# Shaping a helical minibinder against a putative NAD(P)H nitroreductase

The starting design was a 67-residue minibinder that sat with its first two helices against the target, a putative NAD(P)H nitroreductase. All structures and binding effects described here were computed, and none has been checked by experiment.

Target sequence: MTTLDISRPTTDSQSPTAVKPATGDGPKASAALDVLLSRQSQWPLTEPGPADAELDLIFDAALRAPDHGNLRPWRFVTIRGDARGSLGDLLVDLASARSPDEPRSAHAHRRQKAFAAPLVIALGAAISAHPKVPEIEQLLAAGAAAMNMLNAIHALGYGGFWSTGPDSYEARLHDALGFAPNERLLGFIFVGTPKTPGQAPTRPARSAHVREWQPTQPAQN

Starting binder sequence: SDEGLTPEEKKLKQALDMAWVILEERADWAVAILKEHGVDLEIFLEYIKNRAPEELYQAFKEAAKRQ

Folding the sequences together gives this model.
């Protein structure tokens, strides 16, 4: 099994890393907003994945996520190189188990997902029974860490996307990846060098998602 | 298995399989990778017909029309 040939012609280790700030009120604020406003899910993703020092920065960004109660619920498992083949085989096995009336060969295509990027990061959340911090807030903290990670990936010139699906919630996948019994698998982040610059998707209208609250009974004077 | 396939047949099968799995993420990505590899989009439609969920089939068909 081999990954689709989405390679780029750049095997050279030299990469330009300078990003000019966008126009705005200040260069520092404009550059940071450019990252947030331009980030999008990107594919195809080719070699190289982030270097080890860059990957350290990506995880450091994840660790900056807000986290009620300082529970640090986020967990990360990196999968790269030949280990992706083992992940792919597992994804086929899981899909086959979910559809026992179908032969395993009907799910063979699912192996290719593990090769969608040179680096795959399994995202998990360690859920604690806590008197003040419900499970939903712990899951939100892990999601915030994932969003910080995606922004850092983009800021470093890499591309990524966060994938979920029925395999993300399978106990067999959870166990195979080494997550503890209280740890929930939340999907996979695929990371690599984007083959082409992404085109911004149509942005939703803010008015469809944002409104000002108007109380029905204003306070009396 | 891939046993007995020529290198060209392996590349085609891998492209079709990748497009199918990536279609679950974004239909435009599936169209783009098939075009990059020179795969006729009608071949892919037949490949997934009656195998992928109907909504994925239709999403791909719609994305292919935009090309």
């Amino acid at each position: 099994m081999t990954t689709l040939d989405i390679s780029r012609p750049t095997t050279d280790s030299q990469s330009p890393t300078a990003v000019k700030p966008a126009t705005g009120d200040g260069p520092k604020a404009s550059a940071a907003l450019d990252v947030l406003l331009s980030r999008q899910s990107q594919w195809p993703l080719t070699e190289p994945g982030p270097a080890d020092a860059e990957l350290d920065l990506i995880f450091d960004a994840a660790l900056r996520a807000p986290d009620h109660g300082n529970l640090r619920p986020w967990r990360f498992v990196t999968i790269r190189g030949d280990a992706r083949g083992s992940l792919g085989d597992l994804l086929v096995d899981l899909a086959s188990a979910r559809s026992p009336d179908e032969p395993r060969s009907a799910h063979a295509h699912r192996r290719q997902k593990a090769f969608a990027a040179p680096l795959v990061i399994a995202l998990g959340a360690a859920i604690s029974a806590h008197p003040k911090v419900p499970e939903i807030e712990q899951l939100l903290a892990a999601g915030a860490a994932a969003m910080n990670m995606l922004n850092a990936i983009h800021a470093l010139g890499y591309g990524g996307f966060w994938s979920t699906g029925p395999d993300s919630y399978e106990a067999r996948l959870h166990d195979a990846l080494g997550f503890a019994p209280n740890e929930r698998l939340l999907g996979f982040i695929f990371v690599g060098t984007p083959k082409t610059p992404g085109q911004a998707p149509t942005r939703p209208a803010r008015s469809a998602h944002v409104r000002e609250w108007q109380p029905t009974q204003p306070a009396q004077n | 298995s891939d046993e007995g396939l020529t290198p060209e047949e392996k590349k085609l099968k891998q492209a079709l399989d990748m497009a199918w799995v990536i279609l679950e993420e974004r239909a435009d990505w599936a169209v783009a990778i098939l075009k990059e590899h020179g795969v006729d989009l009608e071949i892919f439609l037949e490949y997934i017909k009656n195998r992928a969920p109907e909504e994925l089939y239709q999403a791909f068909k719609e994305a292919a029309k935009r090309q």

Binder helix 1 ran along a helical stretch of the target, where its D17, M18, W20 and V21 covered target H109, Q112, K113 and A116. Binder E24 and E25 formed salt bridges with target R110 and K113, respectively. Target W43, on a loop, was met by M18 and I22 from helix 1 and by W29 and I33 from helix 2. Farther along helix 2, binder E36 paired with target K195.

Each candidate carried one edit to the working design, meaning the best binder up to that point.

## Position 29 and the target's W43 loop

With W29K introduced into the binder, binding was predicted to weaken sharply. Binder W29 had rested against target S41, Q42 and W43 and against F161 on a nearby strand, whereas the lysine variant could not be placed reliably on the target. The likely problem was trading a broad ring for a flexible, charged side chain beside aromatic residues, where the charge would be partly shielded from water.

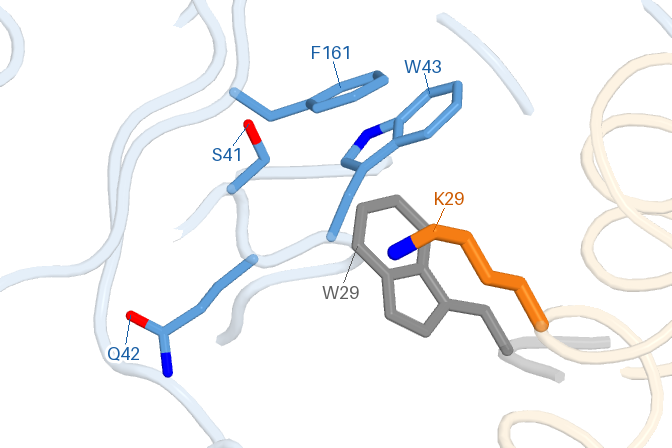
The W29K edit, with the old side chain in gray, the new one in orange, and target S41, Q42, W43 and F161 in blue. Each close-up shows one of several predicted models, with close polar atoms joined by dashes; the discussion ignores those that don't recur across predictions.

With W29M, the modeled binding was poorer than that of the starting design. Methionine still reached target Q42 and W43 but not S41 or F161, and the binder shifted. Binder V21 traded target Q112 for H109 and R110, and binder I22 picked up target P44. Meanwhile, binder M18 left target W43, and binder E25 lost its salt bridge to target K113. Those losses apparently outweighed the gains, and the edit was dropped.

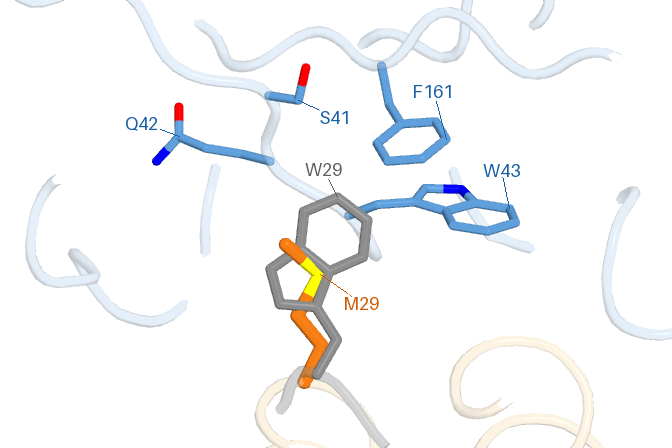
W29M beside target S41, Q42, W43 and F161.

## Helix 1 along the target helix

For E24L, predicted binding was far lower. The glutamate had formed a salt bridge with target R110, and with leucine there the complex had no dependable arrangement. Leucine is of similar size but offers nothing to an arginine's positive charge, which suggested that the charge pairing helped hold helix 1 in place.

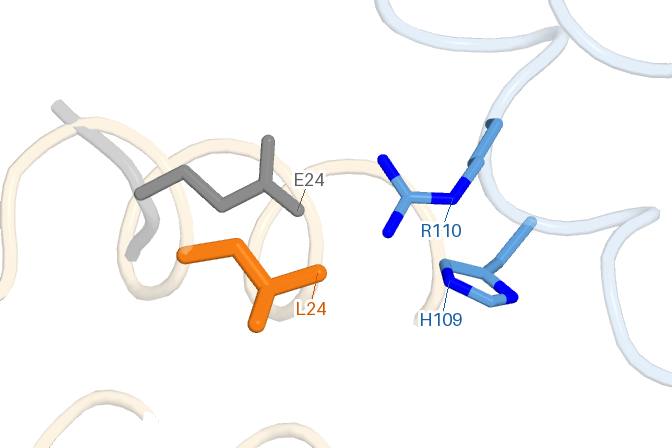
E24L with target H109 and R110.

Modeling suggested that, upon W20M, the binder lost much of its affinity. Binder W20 had lain against target H109, and the methionine variant found no convincing way to dock. An indole gives a histidine ring a wide, rigid surface to lean on, which a thin, flexible methionine probably could not replace.

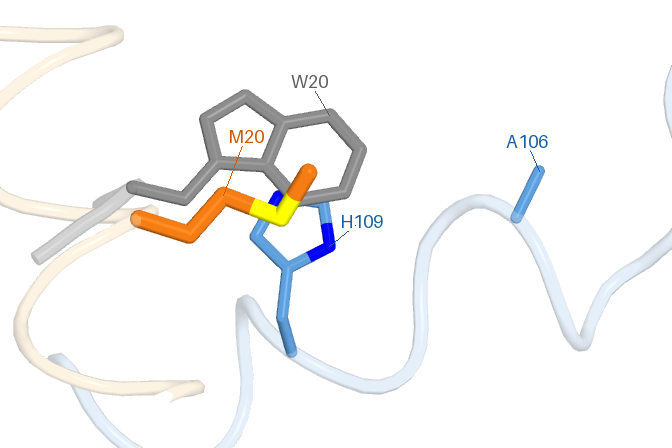
W20M near target A106 and H109.

One would expect the V21D variant to bind far more weakly than the working design. Valine had been tucked against target Q112 and K113 in the middle of helix 1's binding face, and the aspartate variant had no trustworthy bound structure. A nearby lysine might seem to invite an acid, but the cost of stripping water from a short carboxylate probably exceeded any attraction. The starting sequence remained the working design.

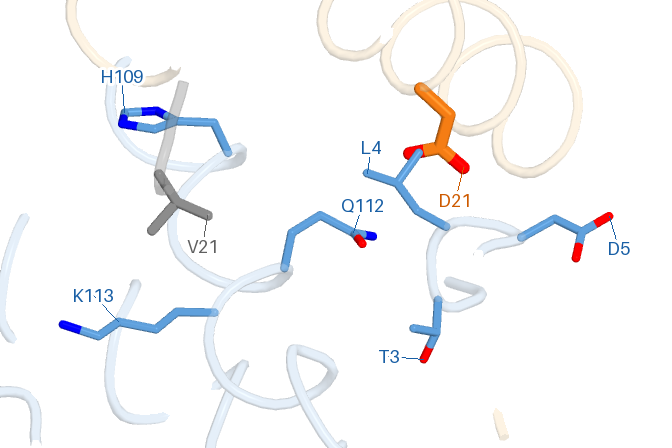
V21D laid onto the earlier design's pose, with target T3, L4, D5, H109, Q112 and K113.

## Helix 2 facing W43, P44 and F161

With W29L introduced, binding was predicted to improve. Leucine gave up the tryptophan's contacts with target S41 and Q42 but kept the aromatic partners, W43 and F161. The binder shifted, so that its M18 moved from target W43 to P44, its V21 moved from target Q112 to H109 and R110, and its I33 left W43.

Methionine had produced the same changes at V21, so those alone could not explain the gain. Leucine differed in preserving both the F161 contact and the salt bridge from binder E25 to target K113. A compact, branched hydrophobe may have let the binder settle without sacrificing either. W29L entered the working design.

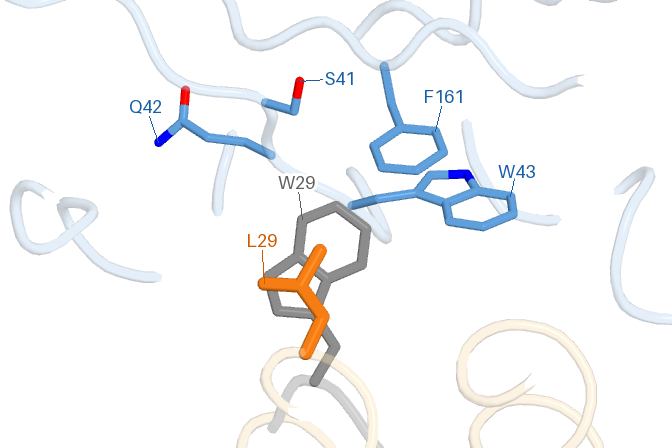
W29L among target S41, Q42, W43 and F161.

With I33Y added, the modeled binding was better again. In the shifted arrangement, binder I33 touched target P44, and tyrosine kept that partner while binder V21 gained a contact with target W43. Aromatic rings often pack well against proline, so a better fit at P44 was a plausible reason. The working design now carried W29L/I33Y.

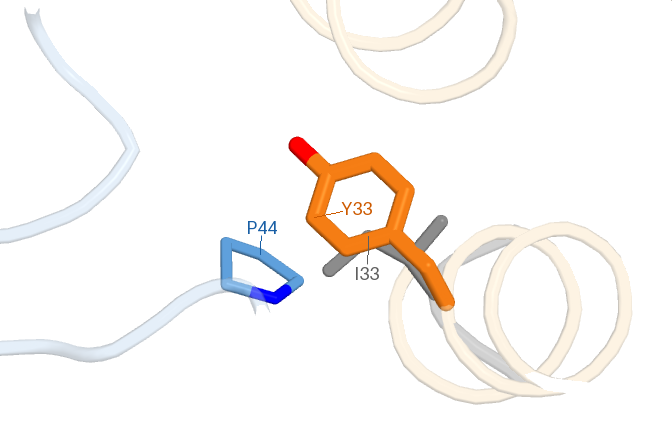
I33Y next to target P44.

## Around the target's H109 and F161 rings

For W20H, predicted binding was lower. Histidine still lay against target H109, as tryptophan had, but binder D17 lost its contact with target Q112. The smaller ring probably covered less of the target and steadied this part of helix 1 less well, and W20 was kept.

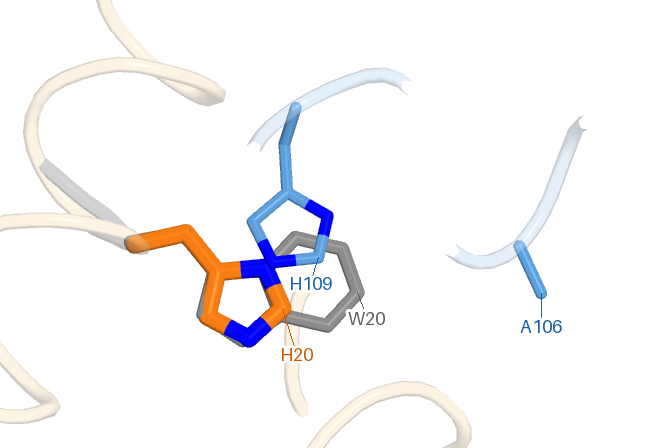
W20H with target A106 and H109.

Modeling suggested that L29R cost the binder a great deal of affinity. In the working design, leucine rested on target F161, while the arginine variant could not be docked with any certainty. Together with the lysine result, this pointed to a site that tolerated positive charge poorly, even on a side chain with a long aliphatic stem.

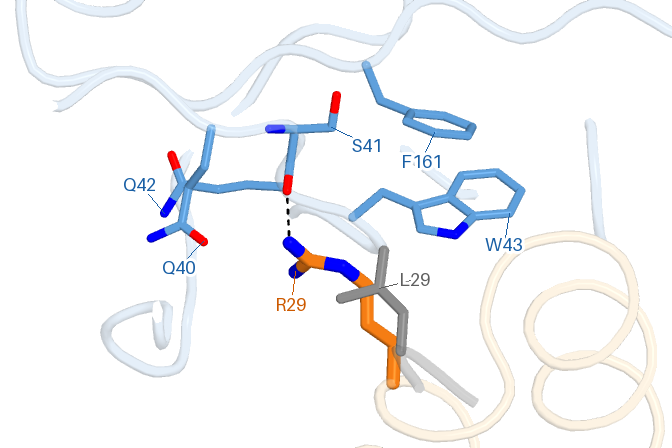
L29R beside target Q40, S41, Q42, W43 and F161.

The W20R variant would be expected to bind more weakly than the working design. Arginine kept the packing against target H109 and even added a hydrogen bond to it, but that apparently did not make up for the indole. Across the replacements tried here, a large, flat surface seemed to matter most. Histidine and arginine each retain a smaller planar group and suffered less than methionine, although methionine was tested in an earlier design.

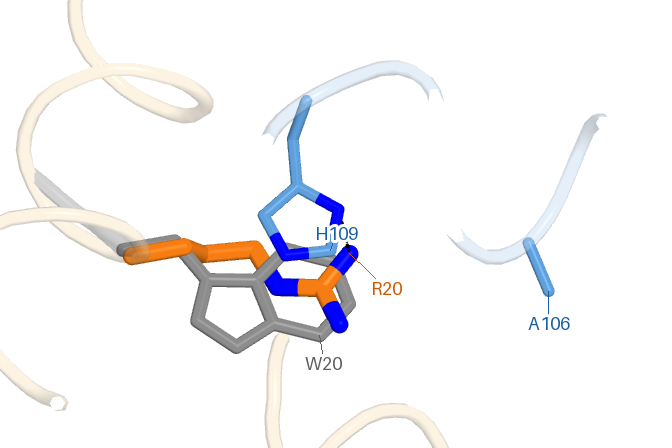
W20R near target A106 and H109.

## Polar contacts with Q112, K195 and R110

With Q14E introduced, binding was predicted to stay about the same. Binder Q14 only grazed target Q112, and glutamate did likewise. A side chain at the rim probably stays mostly in water, where an added charge neither costs nor earns much. The edit was not carried forward.

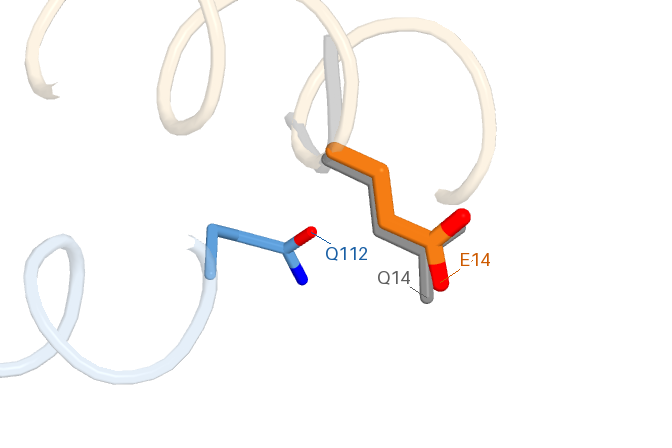
Q14E beside target Q112.

With E36S, the modeled binding was comparable to that of the working design. Although binder E36 had formed a salt bridge with target K195 at the start, by this stage it merely brushed that lysine. Serine made similarly faint contact with target T196, so there seemed to be little to lose or gain. E36 stayed.

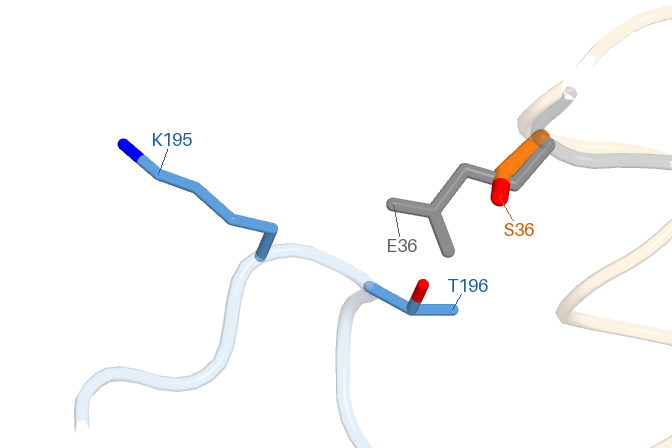
E36S with target K195 and T196.

For E24K, predicted binding was much lower. The edit replaced the acidic partner of target R110 with a positive charge, and no reliable bound arrangement emerged. Repulsion may have contributed, but the leucine result suggested that losing the salt bridge was already enough to do serious damage.

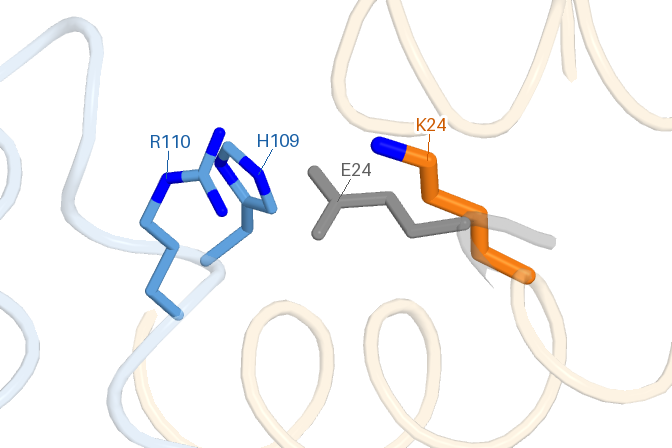
E24K laid onto the earlier design's pose, with target H109 and R110.

Modeling suggested that, upon Q14N, the binder retained its affinity. Asparagine settled against target Q112, which glutamine had only skimmed, yet the fuller contact brought no clear benefit. This again fit a peripheral role for position 14, and the working design kept its glutamine.

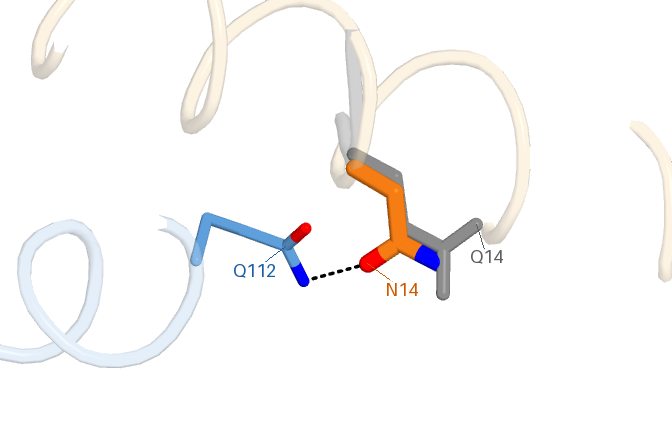
Q14N next to target Q112.

One would expect the E24D variant to bind about as tightly as the working design. Aspartate preserved the salt bridge with target R110 despite being one methylene shorter, and binder V21 regained contact with target Q112. Set beside leucine and lysine, it indicated that position 24 needed a negative charge and was forgiving about length. E24 was retained.

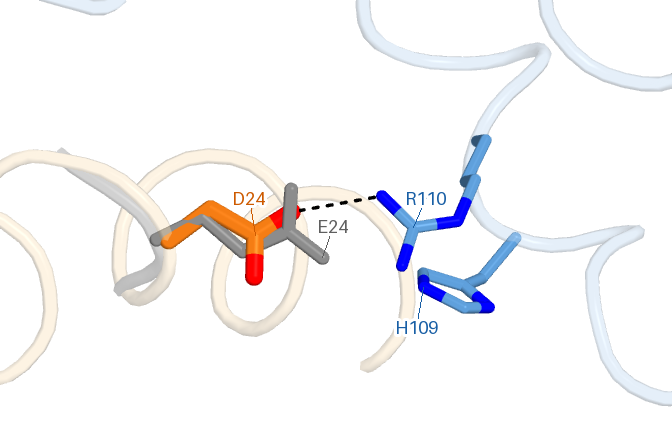
E24D with target H109 and R110.

With H37E introduced, binding was predicted to improve. Binder H37 had hardly reached target K195, whereas glutamate formed a salt bridge with it. Histidine is mostly uncharged near neutral pH, so the gain probably came from giving this loop lysine a charged partner that could reach it. H37E joined W29L/I33Y in the working design.

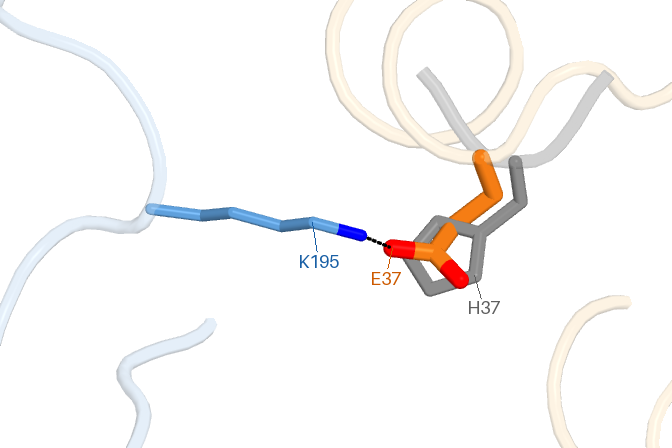
H37E beside target K195.

## The loop between helices 1 and 2

With R26K, the modeled binding was poorer. Binder R26 had leaned on target F161, but lysine made no lasting contact with the target. Binder E24 gained a hydrogen bond to target H109, while binder E36 lost its packing against target K195. Since the charge was unchanged, shape was the likelier cause: arginine's flat guanidinium group can lie against an aromatic ring in a way that lysine's amine cannot. The edit was dropped.

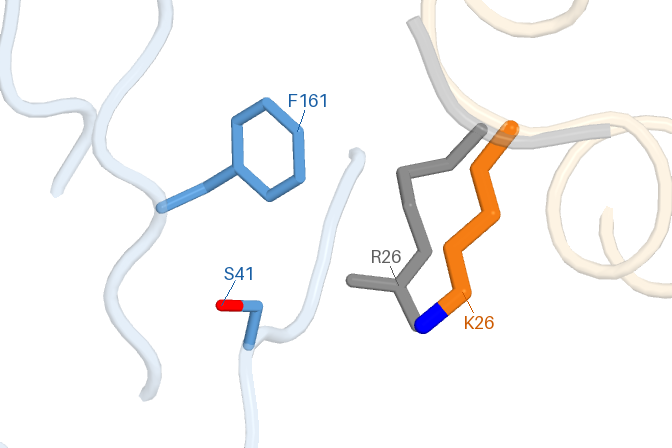
R26K near target S41 and F161.

## The interface as a whole

The best design overall was W29L/I33Y/H37E. It was predicted to bind far better than the starting design, and its interface was modeled with confidence.

Final binder sequence: SDEGLTPEEKKLKQALDMAWVILEERADLAVAYLKEEGVDLEIFLEYIKNRAPEELYQAFKEAAKRQ

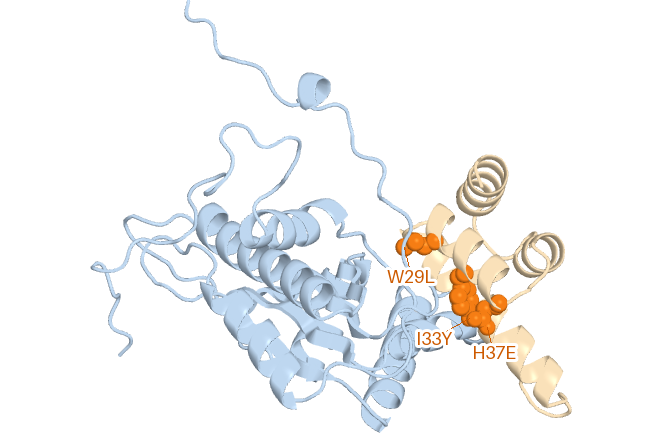
The final complex, with the target in pale blue, the binder in pale orange and the side chains that differ from the start as orange spheres.

On binder helix 1, the predictions favored tryptophan at position 20 against target H109, a small hydrophobe such as valine at 21, and an acid of either length at 24 to pair with target R110. Binder D17, M18 and I22 added packing, and binder E25 formed a salt bridge with target K113 and a hydrogen bond with target S163. Those positions were never edited, so their preferences remained unknown.

Beyond helix 1, the models favored arginine at 26 and leucine at 29 against target F161, tyrosine at 33 against target P44, and glutamate at 37 opposite target K195. Positions 14 and 36 tolerated the polar replacements tried, although binder E36 hydrogen bonded to target T196 in the final design and was not retested there.

The predictions argued most strongly against a positive charge at 29, aspartate at 21, methionine at 20 and loss of the acid at 24. They also disfavored histidine or arginine at 20, methionine at 29 and lysine at 26. Against this target's rings, side-chain shape appeared to matter alongside charge and hydrophobicity.